# Editing an antibody against a bacterial peptidoglycan endopeptidase

A phenylalanine sat on a strand of this target, offering its aromatic ring as a greasy foothold. The protein was a bacterial member of the peptidoglycan DD-metalloendopeptidase family, and the binder was an antibody Fv. All structures and binding effects here were computed, not measured.

Target sequence: MRSPSKWAVIAALATTAFLSGLALPTTATNATNSIGAPVWMSPLPGERPLLTGFHPQAKRGSGAPHATHMGVDFLATFGEEIRAPIDGVISFAGTVNEMPIVVLTHHDQLVLRRTTYLPATTDFAIGYPVMQGVNFARVAPRFHCARPCLHWGERIGARYANPMKHLGQAVLLPRFS

Starting antibody: VH: QVQLVQSGAEVKKPGSSVKVSCKASGGSISSLIISWVRQAPGQGLEWMGWILSIIGSTNYAQKFQGRVIITADESSNTAYMELNSLKSEDTAVYYCAKIDNRPSSKGGYEYWYGLDIWGQGTMVTVSS VL: DIVLTQTPLSLPVSLGDQASISCRSSQSVDNSDGRTYFHWYLQKPGQSPKLLIYKTSNRFSGVPDRFSGSGSGTDFTLKISRVEAEDLGVYFCSQSTSSMRDTFGAGTKLELK

The two are predicted to dock like this:
């Protein structure tokens, strides 16, 4: 977004950190909330229709390929750039079952978090670090949906999670029981 | 450089289940496509399914759909194949194998789908 | 499902002979991208299968140049220019569909005589 502190700090720190060497612990490229947790960006800019939502049917995950939907599908256009929702590393890129797939691994200190993008290709090498908001991949000219779309998935360890929960689900009123 | 080492032989009764393990070394199981193939005594090779655990993707042969579960545990670097409702015709050697892949000049991998690294095999005998 | 038919099922040879094994698929295994995921394996007694030839004609690492593969569409051939004792065993052809679903031929036993 347009917050001068977010972009200016992220660009300056990320450039210095990545170019200075392996011993730098700084990961200040993510925007953070008041407790220091990263604030996610949508992988596609602008308002996007959600074509298919997350199916919470973990018991059928790996055994029901066409009935399982373990992410969300955004309306997209072929060739459109995909940006990192939070800092990550490209940990997989390849065409599997004729579907091009890119995976980011996110170092969320205590958890192994991965996000999955399909149909997607990248020109970056496996292992390349990507800062939040930086374009790292493109929507490939393949059909995952009946219309051009981007599937966005999240896994924490082996568990599927709904990535939409990171995108502005703020509750503005006090919580009541 | 990748190696696959499987669990030992098992004797099972009809109607029970078996879970065969396949431990990888020299590479991370999460980024490997691990295929399972069986061979009944004196018979040919029969593909059962595969897993790519970094994305949580599996694919099963139609013959085994509903009876086979293929999983992976990244912390132990081990893949598993579980076959349920065993019958005497399930007596076979069960292999895990890695699908061949090569780095692409445009980043990522090219898959040639040959099985380039095989485990040693696990004999499963189903008898009453 | 794609059925692979190997011929012959048994191939007796003398050492030094040329050997030829055919594999025919029930439908074309060429993909629309121009790739063919057709492979050959050798299984020696008591061992796991080993990849011999991948993508029709490419020798896997460590495979001697006396092995060659060829073919396209539905017809594939493995040739051994001079059979050695270490080449004896069962040869399997294999294909993978674009959805990575494999099928195998029934095998050809290469044996002496």
């Amino acid at each position: 977004m347009r917050s001068p502190s977010k972009w200016a700090v992220i660009a300056a720190l990320a450039t210095t950190a990545f170019l200075s060497g392996l011993a730098l612990p700084t990961t200040a490229t993510n925007a953070t909330n008041s407790i220091g947790a990263p604030v996610w960006m949508s992988p596609l800019p602008g308002e996007r229709p959600l074509l298919t939502g997350f199916h919470p049917q973990a018991k059928r995950g790996s055994g029901a390929p066409h009935a399982t939907h373990m992410g969300v599908d955004f309306l997209a256009t072929f060739g459109e750039e995909i940006r990192a929702p939070i800092d990550g590393v490209i940990s997989f890129a390849g065409t599997v079952n004729e579907m091009p797939i890119v995976v980011l691994t996110h170092h969320d200190q205590l958890v192994l978090r991965r996000t999955t993008y399909l149909p997607a290709t990248t020109d970056f090498a496996i292992g390349y670090p990507v800062m939040q908001g930086v374009n790292f991949a493109r929507v490939a000219p393949r059909f995952h949906c009946a219309r051009p779309c981007l599937h966005w998935g999240e896994r924490i360890g082996a568990r599927y999670a709904n990535p939409m929960k990171h995108l502005g689900q703020a509750v503005l009123l006090p919580r009541f029981s | 450089q990748v190696q696959l080492v499987q669990s030992g032989a098992e004797v099972k009764k009809p109607g029970s289940s078996v879970k065969v393990s396949c431990k990888a070394s020299g590479g991370s199981i999460s980024s490997l496509i691990i295929s399972w193939v069986r061979q009944a005594p004196g018979q040919g090779l029969e593909w059962m399914g595969w897993i790519l655990s970094i994305i949580g993707s599996t694919n099963y042969a139609q013959k085994f759909q509903g009876r086979v579960i293929i999983t992976a545990d990244e912390s132990s670097n081990t893949a598993y194949m579980e076959l349920n409702s065993l019958k005497s015709e399930d007596t076979a050697v069960y292999y895990c194998a890695k699908i061949d892949n090569r780095p692409s000049s445009k980043g990522g991998y090219e898959y040639w789908y040959g099985l380039d690294i095989w485990g040693q095999g696990t004999m499963v005998t189903v008898s009453s | 499902d794609i059925v692979l038919t190997q011929t012959p099922l048994s191939l007796p040879v003398s050492l030094g002979d040329q050997a030829s094994i055919s594999c025919r698929s029930s439908q074309s295994v060429d993909n629309s991208d121009g790739r063919t995921y057709f492979h050959w394996y050798l299984q020696k007694p008591g061992q796991s299968p080993k990849l011999l030839i991948y993508k029709t004609s490419n020798r896997f690492s460590g495979v001697p140049d006396r092995f060659s593969g060829s073919g396209s569409g539905t017809d594939f051939t493995l040739k051994i220019s001079r059979v050695e004792a270490e080449d004896l065993g069962v040869y399997f052809c294999s294909q993978s569909t674009s959805s990575m679903r494999d099928t195998f031929g029934a095998g050809t036993k290469l044996e002496l005589k």

Numbering runs sequentially along each chain. Antibody residues are marked heavy or light, and the rest belong to the target.

In the starting model, heavy L52, I54 and Y111 gathered around that phenylalanine, F92. Heavy CDR-H2 hydrogen-bonded through its backbone to R155 and Y160, heavy E74 formed a salt bridge with R114, and light M100 lay against V96 and N97.

## Y to S at heavy position 109

This CDR-H3 edit left predicted affinity about level. Heavy Y109 had bonded backbone to backbone with A93. Serine kept that link and added one to T95, while the pose shifted and heavy L52 left V96. A main-chain contact probably had little need of the ring. The starting antibody remained the best design so far.

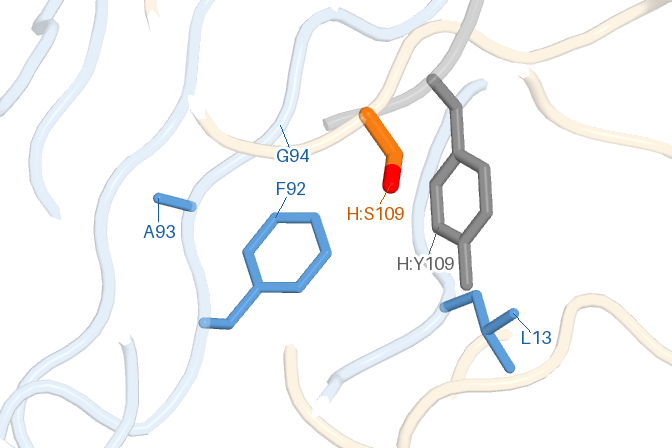
Heavy Y to S at position 109 near F92, A93 and G94, with the old side chain gray, the new one orange and target residues blue. Dashes in these pictures mark polar contacts in a single prediction; the text goes by what most predictions agree on, which may be fewer bonds.

## I to N at heavy position 54

With this edit, the antibody was predicted to be a far looser partner. Heavy I54, in CDR-H2, had nestled against S91, F92 and R114, its backbone bonded to R155. The variant could not be placed reliably, perhaps because a polar amide suited that snug spot poorly.

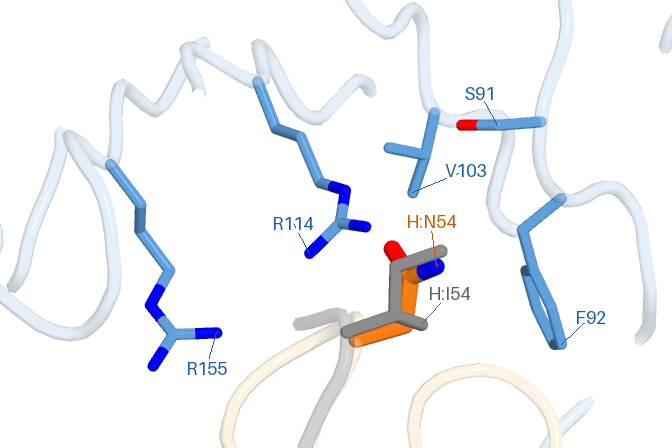
Heavy I to N at position 54, overlaid on the earlier pose beside S91, F92, V103, R114 and R155.

## Y to E at heavy position 111

Under this CDR-H3 edit, modelled binding was strongly disfavoured. The tyrosine had covered F92 and V96, whereas glutamate found no lasting contact. The pose moved, separating heavy L52 from V96 and heavy Y109 from A93. A charge was probably a poor substitute for a ring on this nonpolar surface.

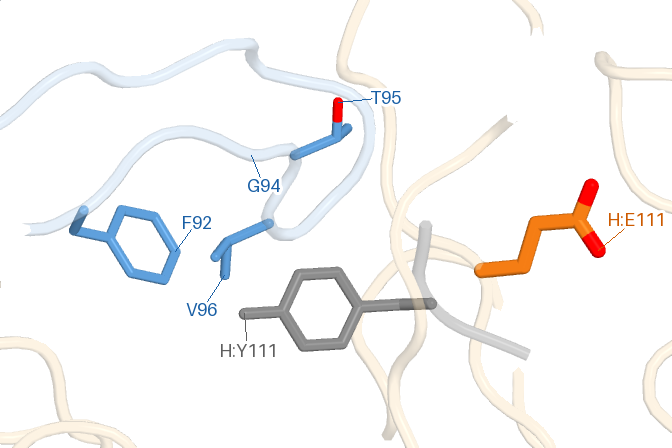
Heavy Y to E at position 111 beside F92, G94, T95 and V96.

## G to N at heavy 108, D to Y at light 33, R to N at light 35

These edits together brought a gain in predicted affinity. Heavy G108 had only grazed A93, but asparagine rested on A93 and T121 and hydrogen-bonded to the T122 backbone.

In CDR-L1, neither old residue had held a steady contact. Now light Y33 lay against E98 and R142, and light N35 and Y37 hydrogen-bonded to E98. Heavy Y111 also reached G94, though heavy L52 lost V96. No single edit could claim the credit, and all three were carried forward in the best design so far.

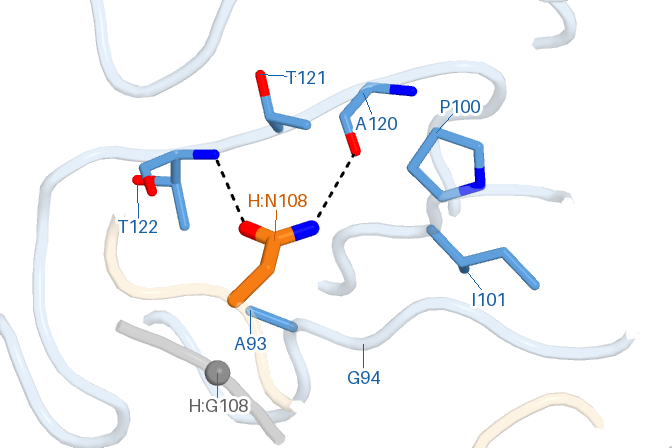
Heavy G to N at position 108 among A93, G94, I101, T121 and T122.

## S to G at heavy 53, Y to I at light 37, S to D at light 99

With these edits built in, the model predicted a much looser partner, and its pose was uncertain. Heavy S53 had bonded to R155 through its backbone, light Y37 had engaged E98, and light S99, in CDR-L3, had brushed N97. Isoleucine lacked the hydroxyl for E98, and glycine may have loosened CDR-H2, but the effects could not be separated.

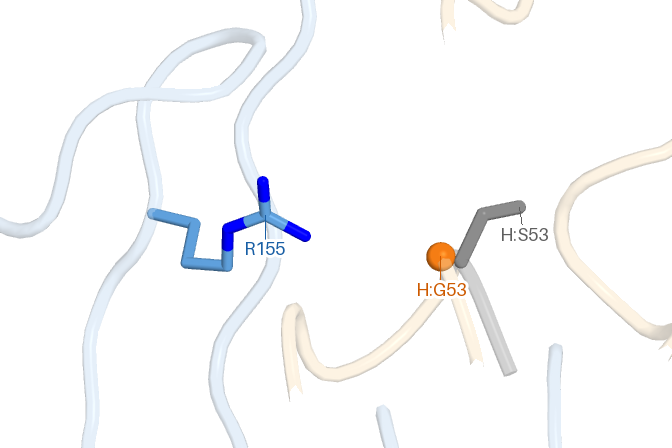
Heavy S to G at position 53 beside R155.

## Y to W at light 33, N to L at light 35, S to R at light 99

Under this combination, the computed interaction was heavily disfavoured. Light W33 still lay against E98 and R142, and light R99 gained a backbone hydrogen bond to N97. However, light L35 could not replace the asparagine's bond to E98, and light Y37 let go of E98 too. Losing those polar partners plausibly outweighed the new contact.

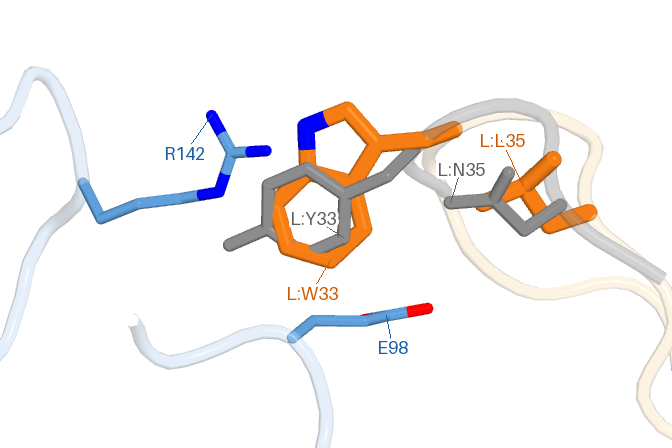
Light Y to W at position 33 and N to L at position 35, with E98 and R142.

## K to D at heavy 106, Y to E at heavy 111, W to F at heavy 112

Predicted affinity fell steeply with these CDR-H3 edits, and no dependable pose emerged. Heavy K106 had skimmed T122 and D123, heavy Y111 had covered F92 and G94, and heavy W112 had leaned on V96. Glutamate at heavy 111 had already been costly alone, so it may have sufficed to explain the drop.

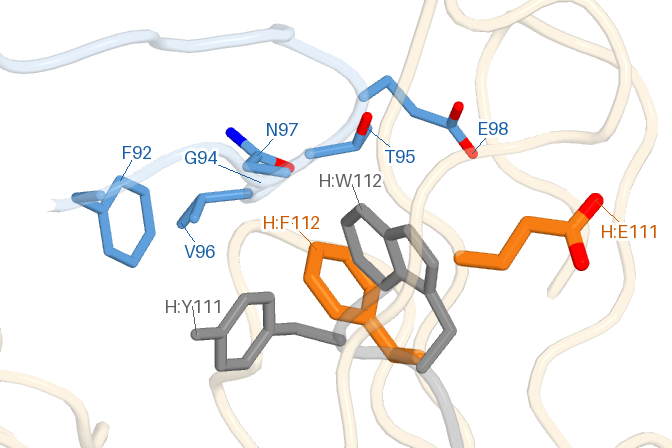
Heavy Y to E at position 111 and W to F at position 112, overlaid on the earlier pose near F92, G94, V96 and E98.

## L to S at heavy 52, Y to F at light 37, S to Y at light 99

Carrying these edits, the antibody was expected to hold the target far more loosely, and its placement was unclear. Serine shrank the heavy side chain that had met F92, phenylalanine removed the light-chain hydroxyl suited to E98, and tyrosine added bulk near N97. Any of them could have contributed.

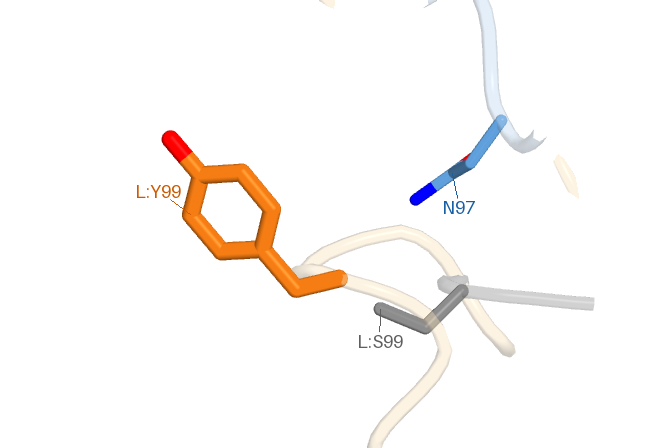
Light S to Y at position 99 beside N97.

## Y to F at heavy 109, Y to R at light 33, S to I at light 99

Under these edits, predicted binding was disfavoured. Heavy F109 kept A93 and I126 but lacked the backbone bond to T95 that tyrosine made in the best design so far. Light R33 formed a salt bridge with E98, yet sat close to the positive R142, which may have offset the benefit. Light I99 still only brushed N97, while heavy N108 lost T121 and heavy Y111 lost G94.

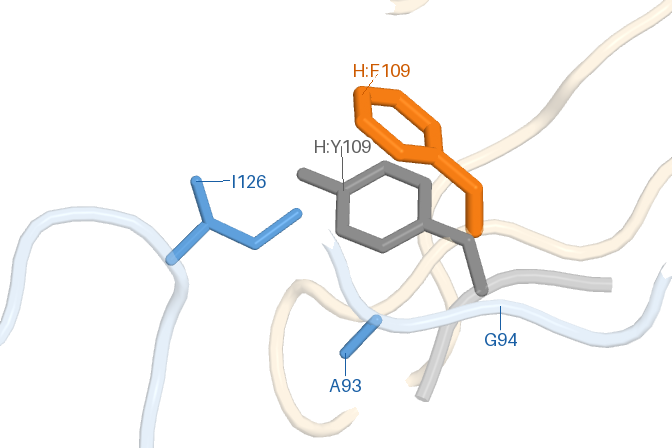
Heavy Y to F at position 109 near A93, G94 and I126.

## I to H at heavy position 33

This CDR-H1 edit gave a large loss of predicted affinity. Isoleucine had rested on V96, and with histidine the model found no trustworthy pose. A polar ring presumably matched the valine less well than a hydrocarbon did.

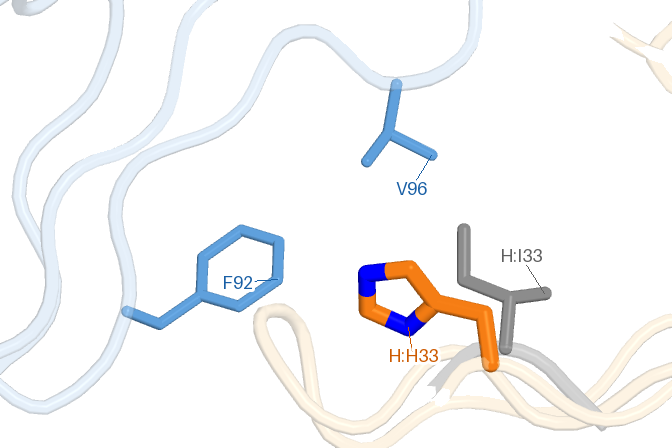
Heavy I to H at position 33, overlaid on the earlier pose beside F92 and V96.

## L to Q at heavy position 52

With glutamine here, the target was predicted to find a much looser partner. Leucine had pressed against F92, while glutamine merely grazed V96. In the shifted pose, heavy I54 lost S91 and R114, and heavy N108 lost T121. Heavy E74 gained a salt bridge with R155, which apparently could not replace the nonpolar packing.

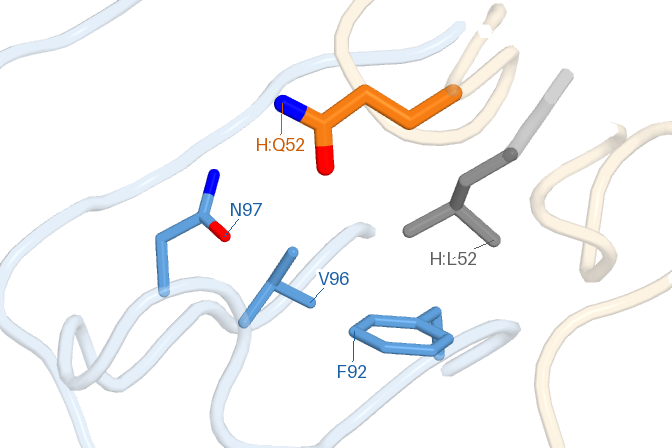
Heavy L to Q at position 52 near F92, V96 and N97.

## I to N at heavy position 55

Under this CDR-H2 edit, modelled binding was sharply disfavoured. Asparagine kept the backbone bond to Y160 but traded I101 for T116. Heavy I54 lost its bond to R155, and heavy N108 left T121 and T122. Heavy K106 gained a salt bridge with D123 and heavy Y109 reached F92, but the greasy contact with I101 seemed to matter more.

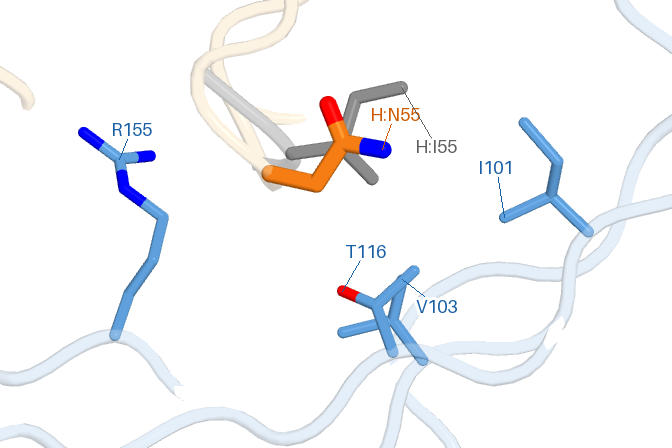
Heavy I to N at position 55 among I101, V103, T116 and R155.

## I to F at heavy position 54

This edit cut predicted affinity severely. Phenylalanine kept F92 and the backbone bond to R155, but exchanged S91, V103 and R114 for V96. As the pose moved, heavy L52 slid from F92 to V96, heavy N108 lost T122 and heavy Y111 lost G94. Being hydrophobic was apparently not enough, and shape mattered too.

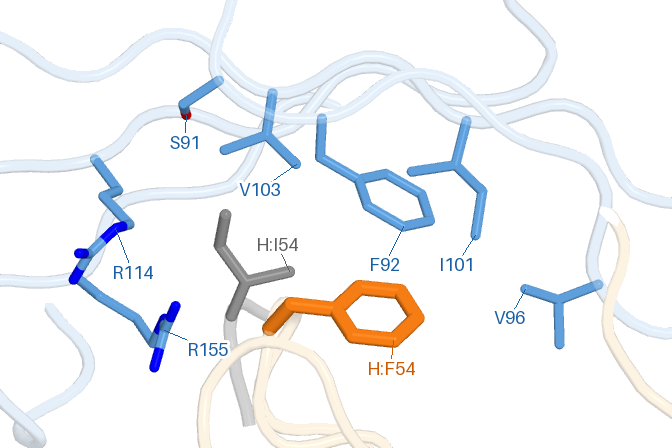
Heavy I to F at position 54 among S91, F92, V96, V103, R114 and R155.

## Y to N at heavy position 109

With this edit, the antibody was predicted to be a tighter partner. Asparagine gave up the tyrosine's contact with I126 but kept the backbone bonds to A93 and T95. Next door, heavy N108 gained a hydrogen bond to the I101 backbone. The loop may have settled better, though the contacts did not explain why serine had earlier only broken even. This became the best design so far.

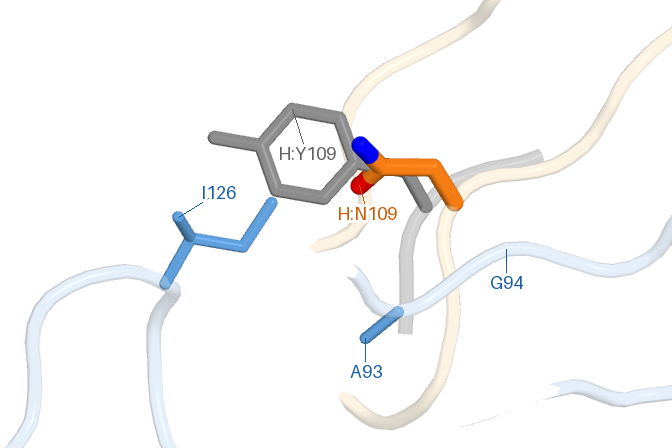
Heavy Y to N at position 109 near A93, G94 and I126.

## N to I at heavy position 108

Under this edit, the computed interaction was favoured. Asparagine had hydrogen-bonded to the backbones of I101, A120 and T122. Isoleucine gave those up and settled against A93 and I126.

The pose shifted, bringing heavy S31 and I55 onto F92 and bonding heavy K106 to the D123 backbone. Heavy N109 lost its link to T95, and light Y37 no longer lay against E98. Better nonpolar packing probably repaid the losses, and the edit was kept in the best design so far.

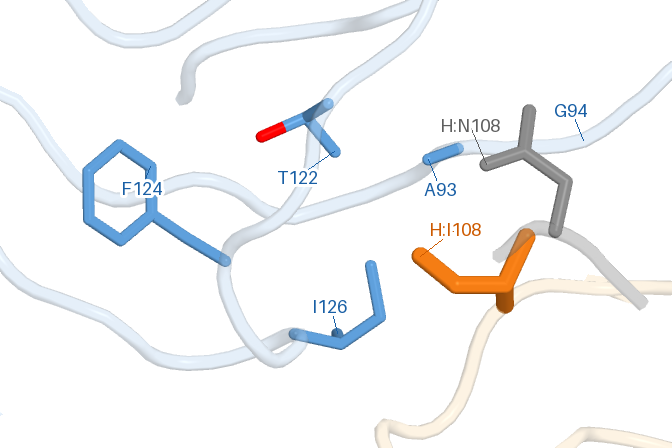
Heavy N to I at position 108, with the old binder overlaid on the new pose near A93, G94, T122, F124 and I126.

## I to V at heavy position 54

This small edit brought a large loss of predicted affinity. Valine kept F92, R114 and the backbone bond to R155, but swapped S91 for V103 in a shifted pose. So modest a change in contacts did not explain the size of the drop, though it suggested a need for isoleucine's exact shape.

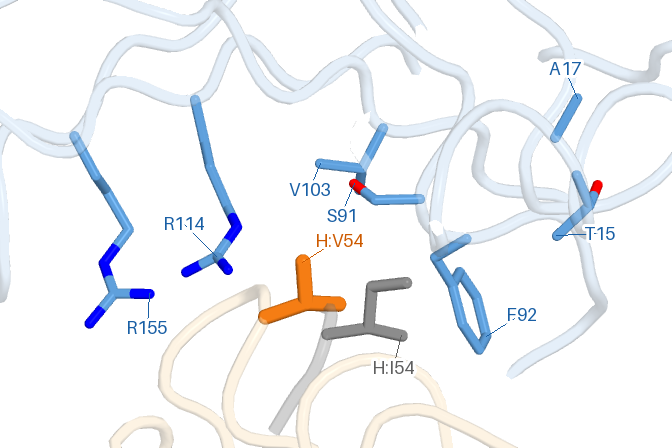
Heavy I to V at position 54 among S91, F92, V103, R114 and R155.

## What this target wants from a binder

The best design overall carried G to I at heavy 108, Y to N at heavy 109, D to Y at light 33 and R to N at light 35. It was predicted to bind far better than the start, with a confidently modelled interface.

Final antibody: VH: QVQLVQSGAEVKKPGSSVKVSCKASGGSISSLIISWVRQAPGQGLEWMGWILSIIGSTNYAQKFQGRVIITADESSNTAYMELNSLKSEDTAVYYCAKIDNRPSSKGINEYWYGLDIWGQGTMVTVSS VL: DIVLTQTPLSLPVSLGDQASISCRSSQSVDNSYGNTYFHWYLQKPGQSPKLLIYKTSNRFSGVPDRFSGSGSGTDFTLKISRVEAEDLGVYFCSQSTSSMRDTFGAGTKLELK

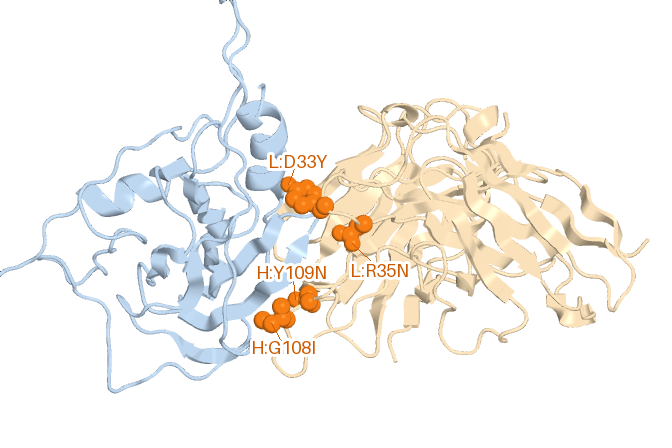
The final complex, with the target pale blue, the antibody pale orange and side chains that differ from the start as orange spheres.

The predictions favoured nonpolar cover over F92, V96 and I101, supplied by heavy I33, L52, I54, I55 and Y111. Polar or charged replacements there all fared badly, and heavy 54 tolerated neither phenylalanine nor valine.

Along the strand, they favoured isoleucine at heavy 108 against A93 and I126, with asparagine at heavy 109 bonding to the A93 backbone. On the polar side, the best model paired heavy E74 with R114, offered E98 hydrogen bonds from light N31, N35 and Y37, and laid light Y33 across E98 and R142. On the weaker evidence of combined edits, the predictions also argued against removing those donors or placing a positive charge beside R142.